Side-chain swaps in an antibody Fv against a DUF1858 protein

This site on the DUF1858 domain-containing protein from Bacillota poses a mixed chemical problem. Its largely helical surface sets exposed methionine and phenylalanine side chains among polar and charged ones, so a binder has to cover hydrophobic surface without stranding groups that need water or a hydrogen-bonding partner. All the structures and binding outcomes here are computed predictions, and none comes from an experiment.

The target sequence: MSKIIDLSKTVYEICTEDSKVIDIMRELGFEGITNPGMLNTAGRFMTLPKGAAMKKISLDKLKEGFESKGYQVKE

The starting Fv: VH: QVQLVQSGAEVKKPGASVKVSCKASGYTFTSNRMHWVRQAPGQGLEWMGYISPKNGNTKYAQNFQDRVTMTRDTSISTAYMELSRLRSDDTAVYYCARDADVKKDKPGLDYWGQGTTVTVSS VL: DIVMSQSPSSLSASVGDRVTITCKSSQSVYDYLLDKYFLAWYQQKPGKSPKLLIYWADKLESGVPDRFSGSGSGTDFTLTISSLQPEDFATYYCQQLYSSYTFGQGTKLEIK

Co-folded model of the target and the binder:
């Protein structure tokens, strides 16, 4: 498995390590945070679980979104 | 516990370069960005830039962009700031400062080195 | 770059006084995704390195006396010392952390 999403990493880390994650996050409802300026600011303090909770997106739906694109989700 | 220890004072002539070191201890060096901030005599704090020690990525303040280089050596937990083409108005105390622990939801510069005086005179 | 303007440039006050220092940003430093202001305050005593006092505009750093507080909204921020002590003689700086990390020009506080 060469595509791993580590939920303990920040949004900034995940998106800078794999830019294809940005499009997936936008599809899941994370458009604001994926803006380059916001990614380098808010994204440093945001994790996917924290962002999902704030936007009332279920963590399971988040995991399914990434898994459908061929990612493994690591907690 | 967290300590940032900087190299000693430097006296330079105009046109030279200076390289200041900042050795970190008491935390995982690659976990936090390292900033450089200077202060000219009797003046305020001026942000120069940062380096991300994990990957070496940098961001520089606009007015230093063409003269500053920030590097690090992770094997000895040390950050470096090099300023080239020195002029007299670069005379200042240069600080390294750790970006706070993002894992604790805290921004800001929470630990500072003791400062390195750089004097530029003809 | 976001310009940070502090006022006053300097002031003198007596032990026990309430002191307020202001800082204005030229642009918003508010992050609506985090619901946080990217604004910090620092204290610097003569000959010493700066010390973080306040982050997120109103959160007190560990070990900082509770006579220090921060507040603000929009682009206007304040640092308040509720009862000034002799050891509070210092210069105070605000800093925005939103982009390019600029500092205010500083406020020098002298104790009579």
């Amino acid at each position: 498995m060469s595509k791993i999403i580590d939920l303990s990493k920040t949004v900034y880390e995940i998106c800078t390590e794999d830019s294809k994650v940005i499009d997936i996050m936008r599809e899941l409802g994370f458009e604001g945070i994926t803006n380059p300026g916001m990614l380098n600011t808010a994204g440093r303090f945001m994790t996917l679980p924290k962002g999902a909770a704030m936007k009332k997106i279920s963590l399971d739906k988040l995991k399914e979104g990434f898994e459908s694109k061929g990612y493994q989700v690591k907690e | 516990q967290v300590q940032l220890v900087q190299s000693g004072a430097e006296v330079k002539k105009p046109g030279a370069s200076v390289k200041v070191s900042c050795k970190a201890s008491g935390y995982t060096f690659t976990s936090n960005r390292m900033h450089w901030v200077r202060q000219a005599p009797g003046q305020g704090l001026e942000w120069m830039g940062y380096i991300s020690p994990k990957n070496g990525n940098t961001k520089y303040a606009q007015n230093f962009q063409d003269r500053v280089t920030m590097t690090r050596d992770t094997s000895i937990s040390t950050a470096y700031m090099e300023l080239s083409r020195l002029r007299s108005d670069d005379t200042a105390v240069y600080y390294c400062a750790r970006d706070a622990d993002v894992k604790k939801d805290k921004p800001g510069l929470d630990y500072w080195g003791q400062g390195t005086t750089v004097t530029v005179s003809s | 770059d976001i310009v940070m303007s502090q006022s006053p440039s300097s002031l003198s006050a007596s032990v026990g006084d309430r002191v307020t220092i202001t800082c204005k940003s030229s642009q918003s430093v508010y992050d609506y995704l985090l619901d946080k202001y990217f604004l910090a305050w620092y204290q610097q005593k003569p000959g010493k390195s700066p010390k973080l006092l306040i982050y997120w505009a109103d959160k007190l750093e560990s070990g900082v006396p509770d006579r220090f507080s921060g507040s603000g909204s929009g682009t206007d921020f304040t640092l308040t010392i509720s009862s000034l002590q002799p050891e509070d003689f210092a210069t105070y700086y605000c800093q925005q952390l939103y982009s390019s990390y600029t500092f205010g020009q500083g406020t020098k506080l002298e104790i009579k």

Numbering runs sequentially along each chain and follows no antibody scheme. In the starting model, light-chain CDR-L1 lies across target M38, T41 and A42, loops from both chains gather around target F45, and the heavy chain meets target N40 and R44. Each round makes its swaps on the reference, the best design so far, and is judged against it.

1. Heavy-chain D105→Q in CDR-H3 comes together with light-chain D31→Q in CDR-L1. The first aspartate forms a salt bridge with target K50, while the second only grazes target M38, T41 and A42. Should the binder carry both swaps, its predicted affinity for the target will rise, and this variant becomes the reference. Light-chain Q31 packs against target M38 and A42 and hydrogen-bonds to T41, whereas heavy-chain Q105 gives up the salt bridge and just brushes target F45. Elsewhere, heavy-chain R33 gains a hydrogen bond to target Y12, heavy-chain K54 pairs with target E17, and light-chain Y98 meets target T41, though light-chain L33 leaves target I33. A longer, neutral amide probably suits the surface around target M38 better than a carboxylate, but the credit cannot be divided between the swaps.

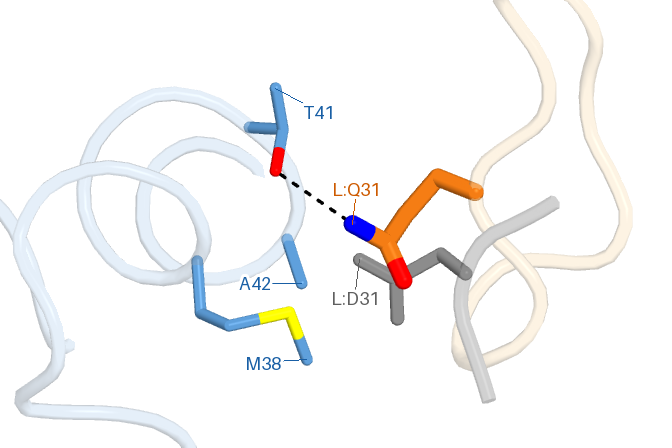
Light-chain D31→Q, with the old side chain in gray, the new one in orange, and target M38, T41 and A42 in blue. Each close-up shows one of several predicted models, with close polar atoms joined by dashes; a bond that most other predictions lack is treated as absent in the text.

2. Heavy-chain R33→N shortens a CDR-H1 arginine that hydrogen-bonds to target Y12 and N40 and lies against target R44, close to its like charge. Should this swap be made, recognition of the target is predicted to deteriorate sharply. The asparagine makes neither hydrogen bond and scarcely reaches target R44, and heavy-chain V102 comes off target F45. The arginine's reach and hydrogen bonds seem to outweigh any repulsion.

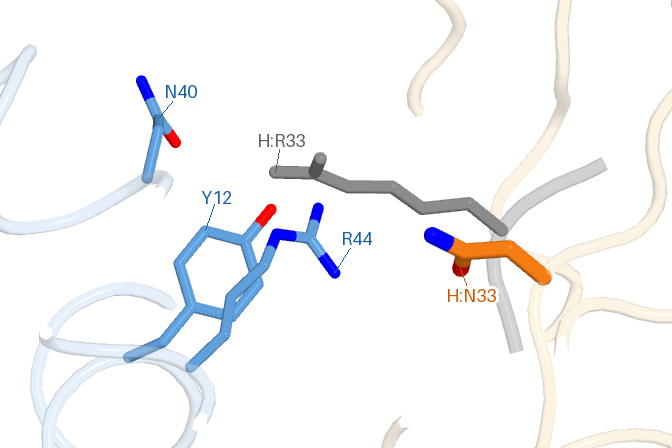
Heavy-chain R33→N with target Y12, N40 and R44.

3. Heavy-chain R33→I is paired with light-chain Q31→W. The arginine engages target Y12, N40 and R44, and the glutamine target M38, T41 and A42. For this variant, the computed strength of binding shrinks greatly. No reliable arrangement of the complex emerges, so new contacts cannot be read. Both swaps replace hydrogen-bonding residues with hydrophobic ones, and either or both could be responsible.

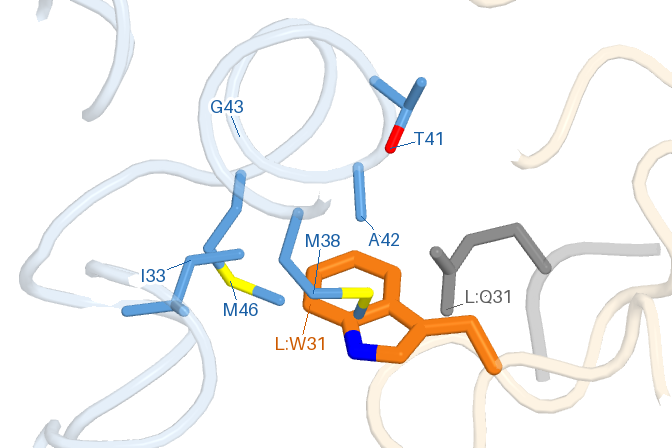
Light-chain Q31→W with target I33, M38, T41, A42, G43 and M46.

4. Heavy-chain R33→Q puts a neutral amide in place of the arginine spanning target Y12, N40 and R44. Should the binder carry it, its modelled affinity will fall. The glutamine hydrogen-bonds to target R44, but the bonds to Y12 and N40 go, as does the packing of heavy-chain V102 against target F45. Its extra methylene may explain why it costs less than asparagine.

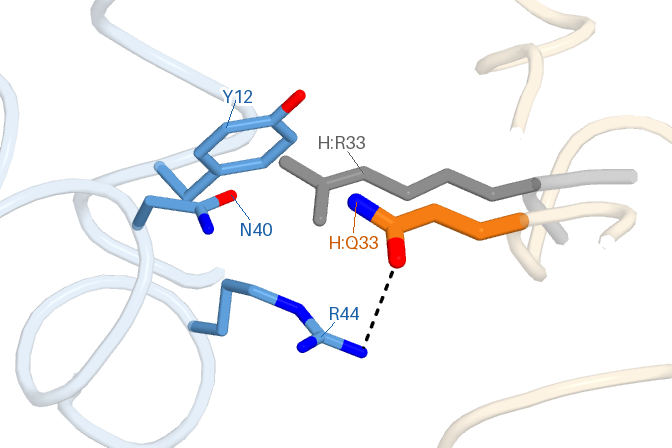
Heavy-chain R33→Q with target Y12, N40 and R44.

5. Light-chain W56→G removes the CDR-L2 indole that rests against target F45. Should this swap be made, predicted recognition will deteriorate severely. The Fv can no longer be placed on the target with any certainty. Most likely the indole supplies an important wall around the target's phenyl ring, which glycine has no side chain to replace.

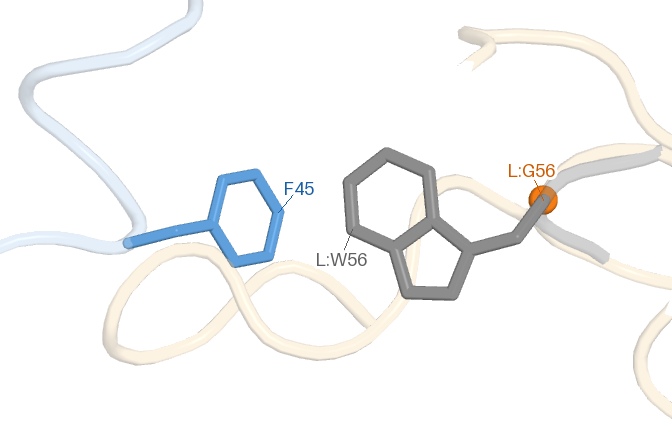
Light-chain W56→G beside target F45, with the variant laid onto the earlier design's pose.

6. Light-chain F38→H changes a CDR-L1 ring that contacts target T41 and F45. For the histidine variant, the predicted strength of binding shrinks markedly, and the docking is again too uncertain to interpret. Imidazole is aromatic but smaller and more polar than phenyl, which suggests that this position needs hydrophobic surface as well as a flat shape.

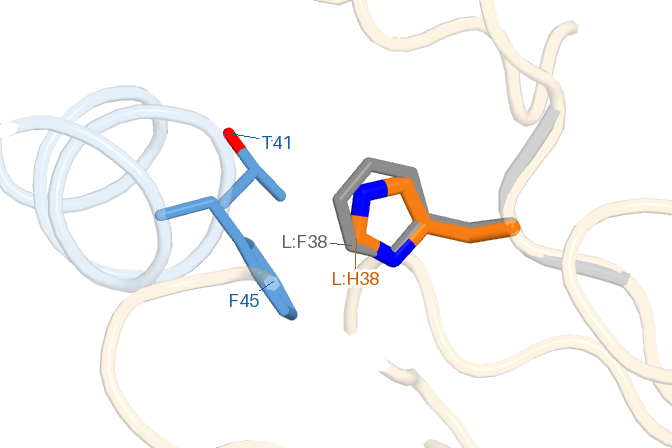
Light-chain F38→H beside target T41 and F45, with the variant laid onto the earlier design's pose.

7. Heavy-chain P107→L replaces a CDR-H3 proline that sits against target F45. Should the binder carry leucine here, its affinity is expected to rise, so the swap joins those of round 1 in the reference. The leucine itself only skims target F45, but heavy-chain V102 now packs against target R44 and light-chain L33 against target M54. Releasing proline's backbone constraint may let the loop settle better, since the direct contact does not explain the gain.

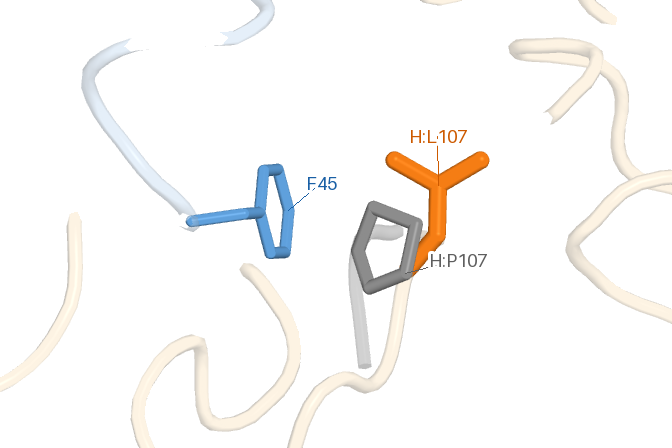
Heavy-chain P107→L with target F45.

8. Heavy-chain S52→E lengthens a CDR-H2 serine that hardly reaches target Y12. Should this swap be made, modelled recognition will improve, and the glutamate is carried into the reference. It both packs against target Y12 and hydrogen-bonds to it, while light-chain Y101 picks up a hydrogen bond to target N40. Glutamate plausibly suits the tyrosine because it offers methylenes for the ring and an acceptor for the hydroxyl.

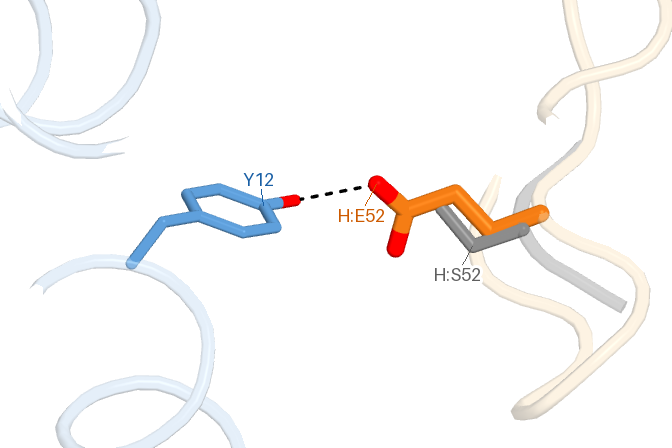
Heavy-chain S52→E with target Y12.

9. Light-chain Y32→V trims a CDR-L1 tyrosine lying against target M38. For this variant, the predicted strength of binding persists at about the same level, and the reference is unchanged. The valine keeps no consistent contact with the target. The ring appears dispensable, perhaps because light-chain Q31 and L33 also cover that methionine.

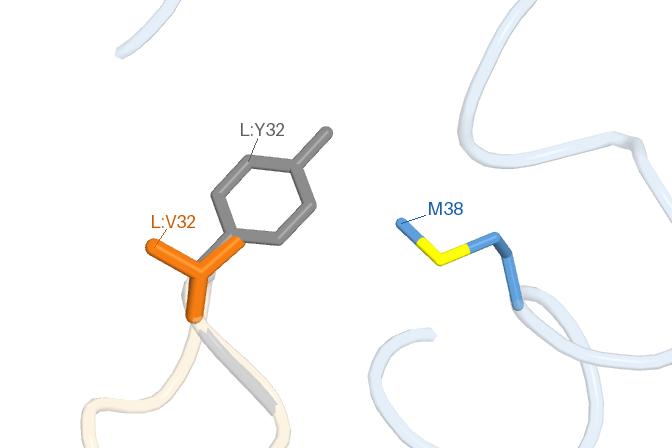
Light-chain Y32→V with target M38.

10. Heavy-chain L107→W puts a large aromatic where leucine only skims target F45. Should the binder carry it, its computed affinity will fall steeply. The tryptophan does pack against target F45, but heavy-chain Q105 loses the hydrogen bond it makes to that residue's backbone in the reference, and light-chain Y101 loses its bond to target N40. The likely trouble is bulk, with the indole making its contact at the expense of the surrounding loop's fit.

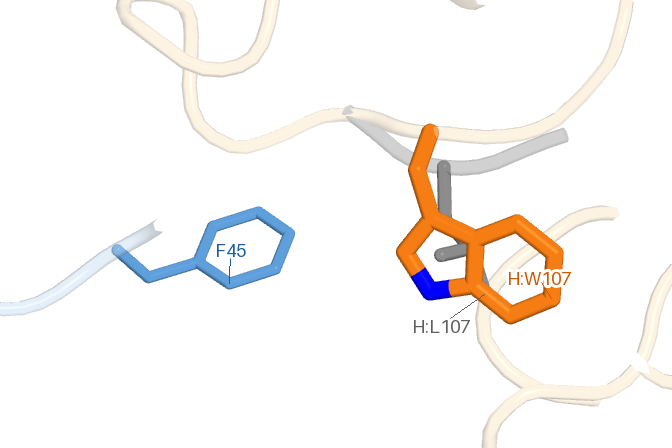
Heavy-chain L107→W with target F45.

11. Heavy-chain R33→D comes with light-chain L33→W in CDR-L1. The arginine contacts target Y12, N40 and R44, and the leucine target M38 and A42. Should both swaps be made, recognition is expected to deteriorate. The tryptophan spreads over target I33, M38, A42, M46 and K55, while target R44 gains salt bridges to heavy-chain D33 and E52 and a hydrogen bond to heavy-chain Y50. However, target R44 loses heavy-chain D99, the old arginine's hydrogen bonds vanish, and light-chain Y101 releases target N40. The rearranged polar network may be the poorer one despite its matched charges, though the tryptophan could share the blame.

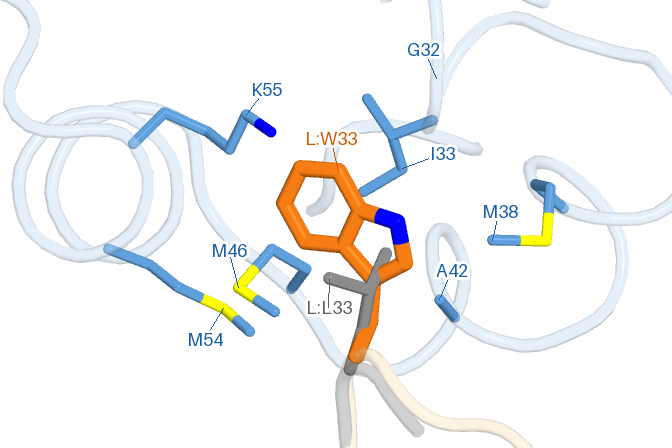
Light-chain L33→W with target G32, I33, M38, A42, M46, M54 and K55.

12. Heavy-chain E52→F and light-chain F38→T replace the glutamate bonded to target Y12 and the ring against target T41 and F45. For this variant, the modelled strength of binding shrinks. Heavy-chain F52 lies against target Y12 and E13 without a hydrogen bond, and light-chain T38 keeps only target T41. Heavy-chain R33 adds packing against target Y12, and heavy-chain N55 and N57 reach target T16, but heavy-chain K54 parts from target E17 and heavy-chain Q105 from target F45. Thinner cover of that phenylalanine and the lost polar bonds are both plausible causes, and this round cannot separate them.

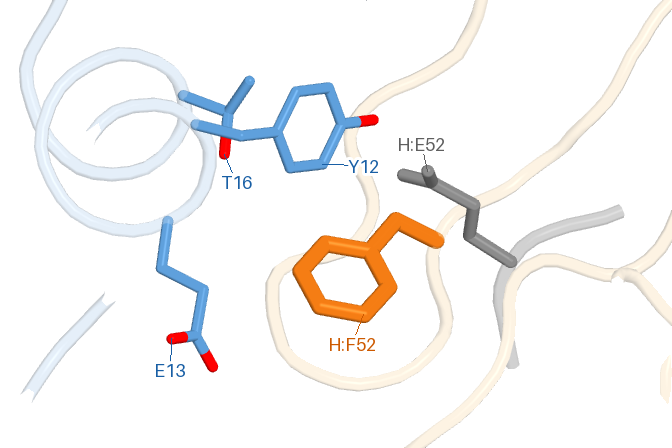
Heavy-chain E52→F with target Y12, E13 and T16.

13. Light-chain Y101→L removes the CDR-L3 tyrosine that hydrogen-bonds to target N40. Should the binder carry leucine here, its predicted affinity will hold roughly steady, and the reference stays. The leucine finds no lasting partner on the target, so the tyrosine's bond seems to be worth little.

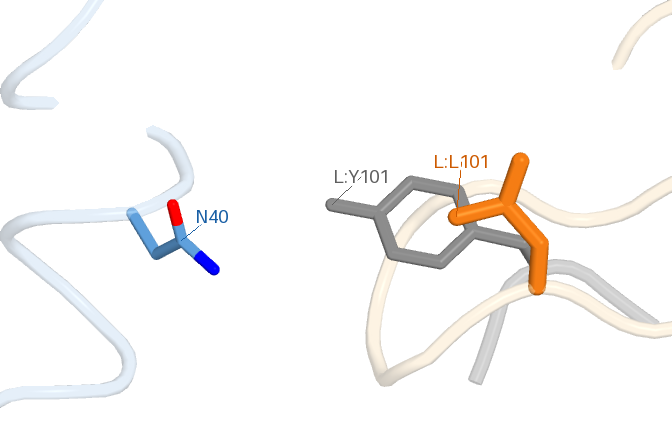
Light-chain Y101→L with target N40.

14. Heavy-chain D99→W replaces the CDR-H3 aspartate that forms a salt bridge with target R44. Should this swap be made, computed recognition will deteriorate badly. The tryptophan makes no stable target contact, heavy-chain R33 loses its bonds to target Y12 and N40, and heavy-chain L107 packs against target F45 in place of heavy-chain Q105. Target R44 turns to heavy-chain Y50 and E52, as in round 11, apparently without making up the loss. The aspartate may both anchor the target arginine and help position the binder's.

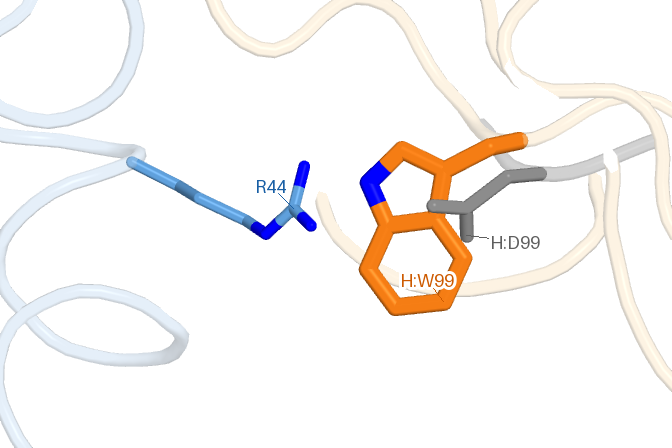
Heavy-chain D99→W with target R44.

15. Light-chain Y101→K puts a flexible cation in place of the tyrosine bonded to target N40. For the lysine variant, the expected strength of binding persists, more or less, and the reference keeps its tyrosine. The lysine does not settle on the target, and its charge can presumably stay in solvent.

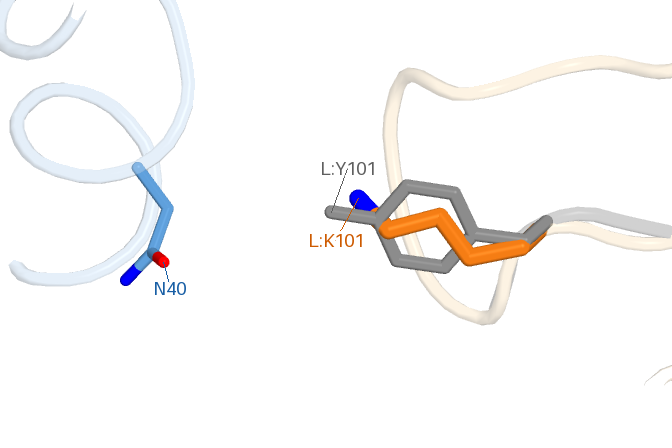
Light-chain Y101→K with target N40.

16. Light-chain Y101→F takes only the hydroxyl from that same partner of target N40. Should this swap be made, predicted recognition will continue essentially unaltered, leaving the reference as it is. The phenylalanine has no persistent target contact. Taken with leucine and lysine, it suggests that neither hydroxyl nor ring contributes much here.

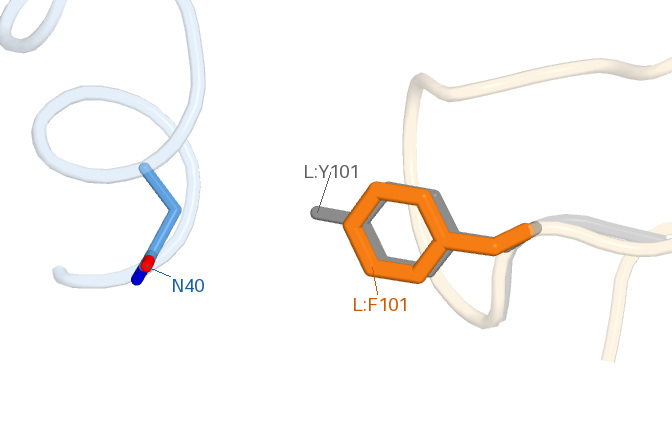
Light-chain Y101→F with target N40.

17. Heavy-chain E52→L is combined with light-chain Y32→E, replacing the glutamate bonded to target Y12 and the tyrosine against target M38. Should the binder carry both, its modelled affinity will fall. The leucine packs against target Y12 but cannot hydrogen-bond to it, and the new glutamate has no regular partner. Light-chain Q31 adds packing against target T41, while light-chain Y101 loses target N40. Since valine is tolerated at light-chain 32, the missing bond to target Y12 is the natural suspect, but a carboxylate near target M38 may also carry a cost.

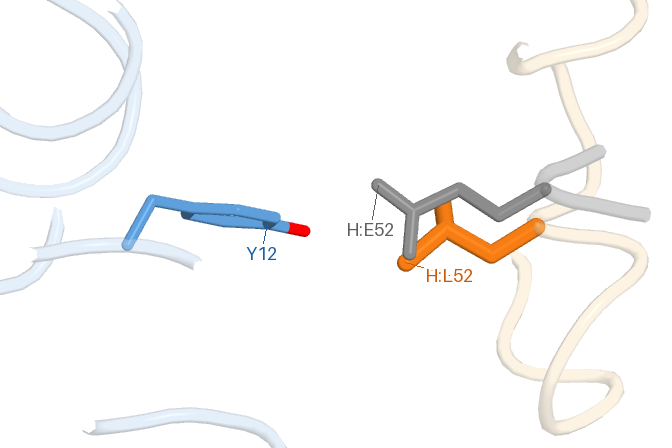
Heavy-chain E52→L with target Y12.

The best design of the series is the reference from round 8, carrying heavy-chain S52→E, D105→Q and P107→L with light-chain D31→Q. It is predicted to bind far better than the start, and its interface is modelled with confidence.

Its sequence: VH: QVQLVQSGAEVKKPGASVKVSCKASGYTFTSNRMHWVRQAPGQGLEWMGYIEPKNGNTKYAQNFQDRVTMTRDTSISTAYMELSRLRSDDTAVYYCARDADVKKQKLGLDYWGQGTTVTVSS VL: DIVMSQSPSSLSASVGDRVTITCKSSQSVYQYLLDKYFLAWYQQKPGKSPKLLIYWADKLESGVPDRFSGSGSGTDFTLTISSLQPEDFATYYCQQLYSSYTFGQGTKLEIK

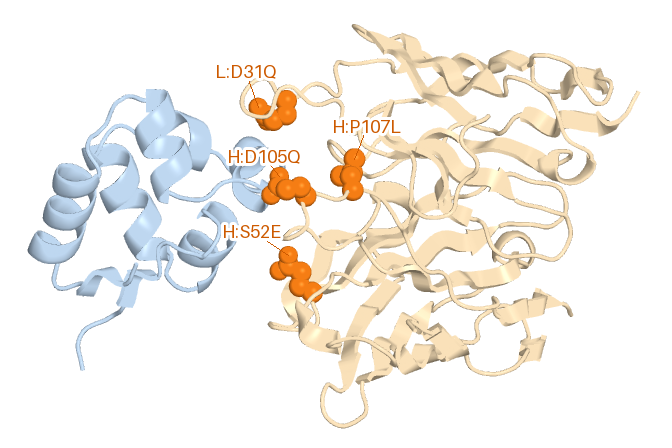
The whole final complex, with the target in pale blue, the binder in pale orange, and side chains that differ from the start as orange spheres.

On the hydrophobic part of the site, the predictions favor enclosing target F45 with large nonpolar rings at light-chain F38 and W56, alongside light-chain L34 and heavy-chain V102. Heavy-chain 107 does best with leucine, ahead of proline and far ahead of tryptophan. Glutamines at light-chain 31 and heavy-chain 105 are favored as a pair over aspartates, and each combines packing with a hydrogen bond, to target T41 and the target F45 backbone respectively.

On the polar part, they favor arginine at heavy-chain 33 to reach target Y12 and N40, aspartate at heavy-chain 99 to pair with target R44, and glutamate at heavy-chain 52 to engage target Y12. There is more latitude at light-chain 101, and light-chain 32 accepts valine. The predictions argue against shortening heavy-chain R33 to relieve an apparent charge clash, making the light-chain rings around target F45 smaller or more polar, and putting tryptophan at heavy-chain 99 or 107, even where new contacts appear.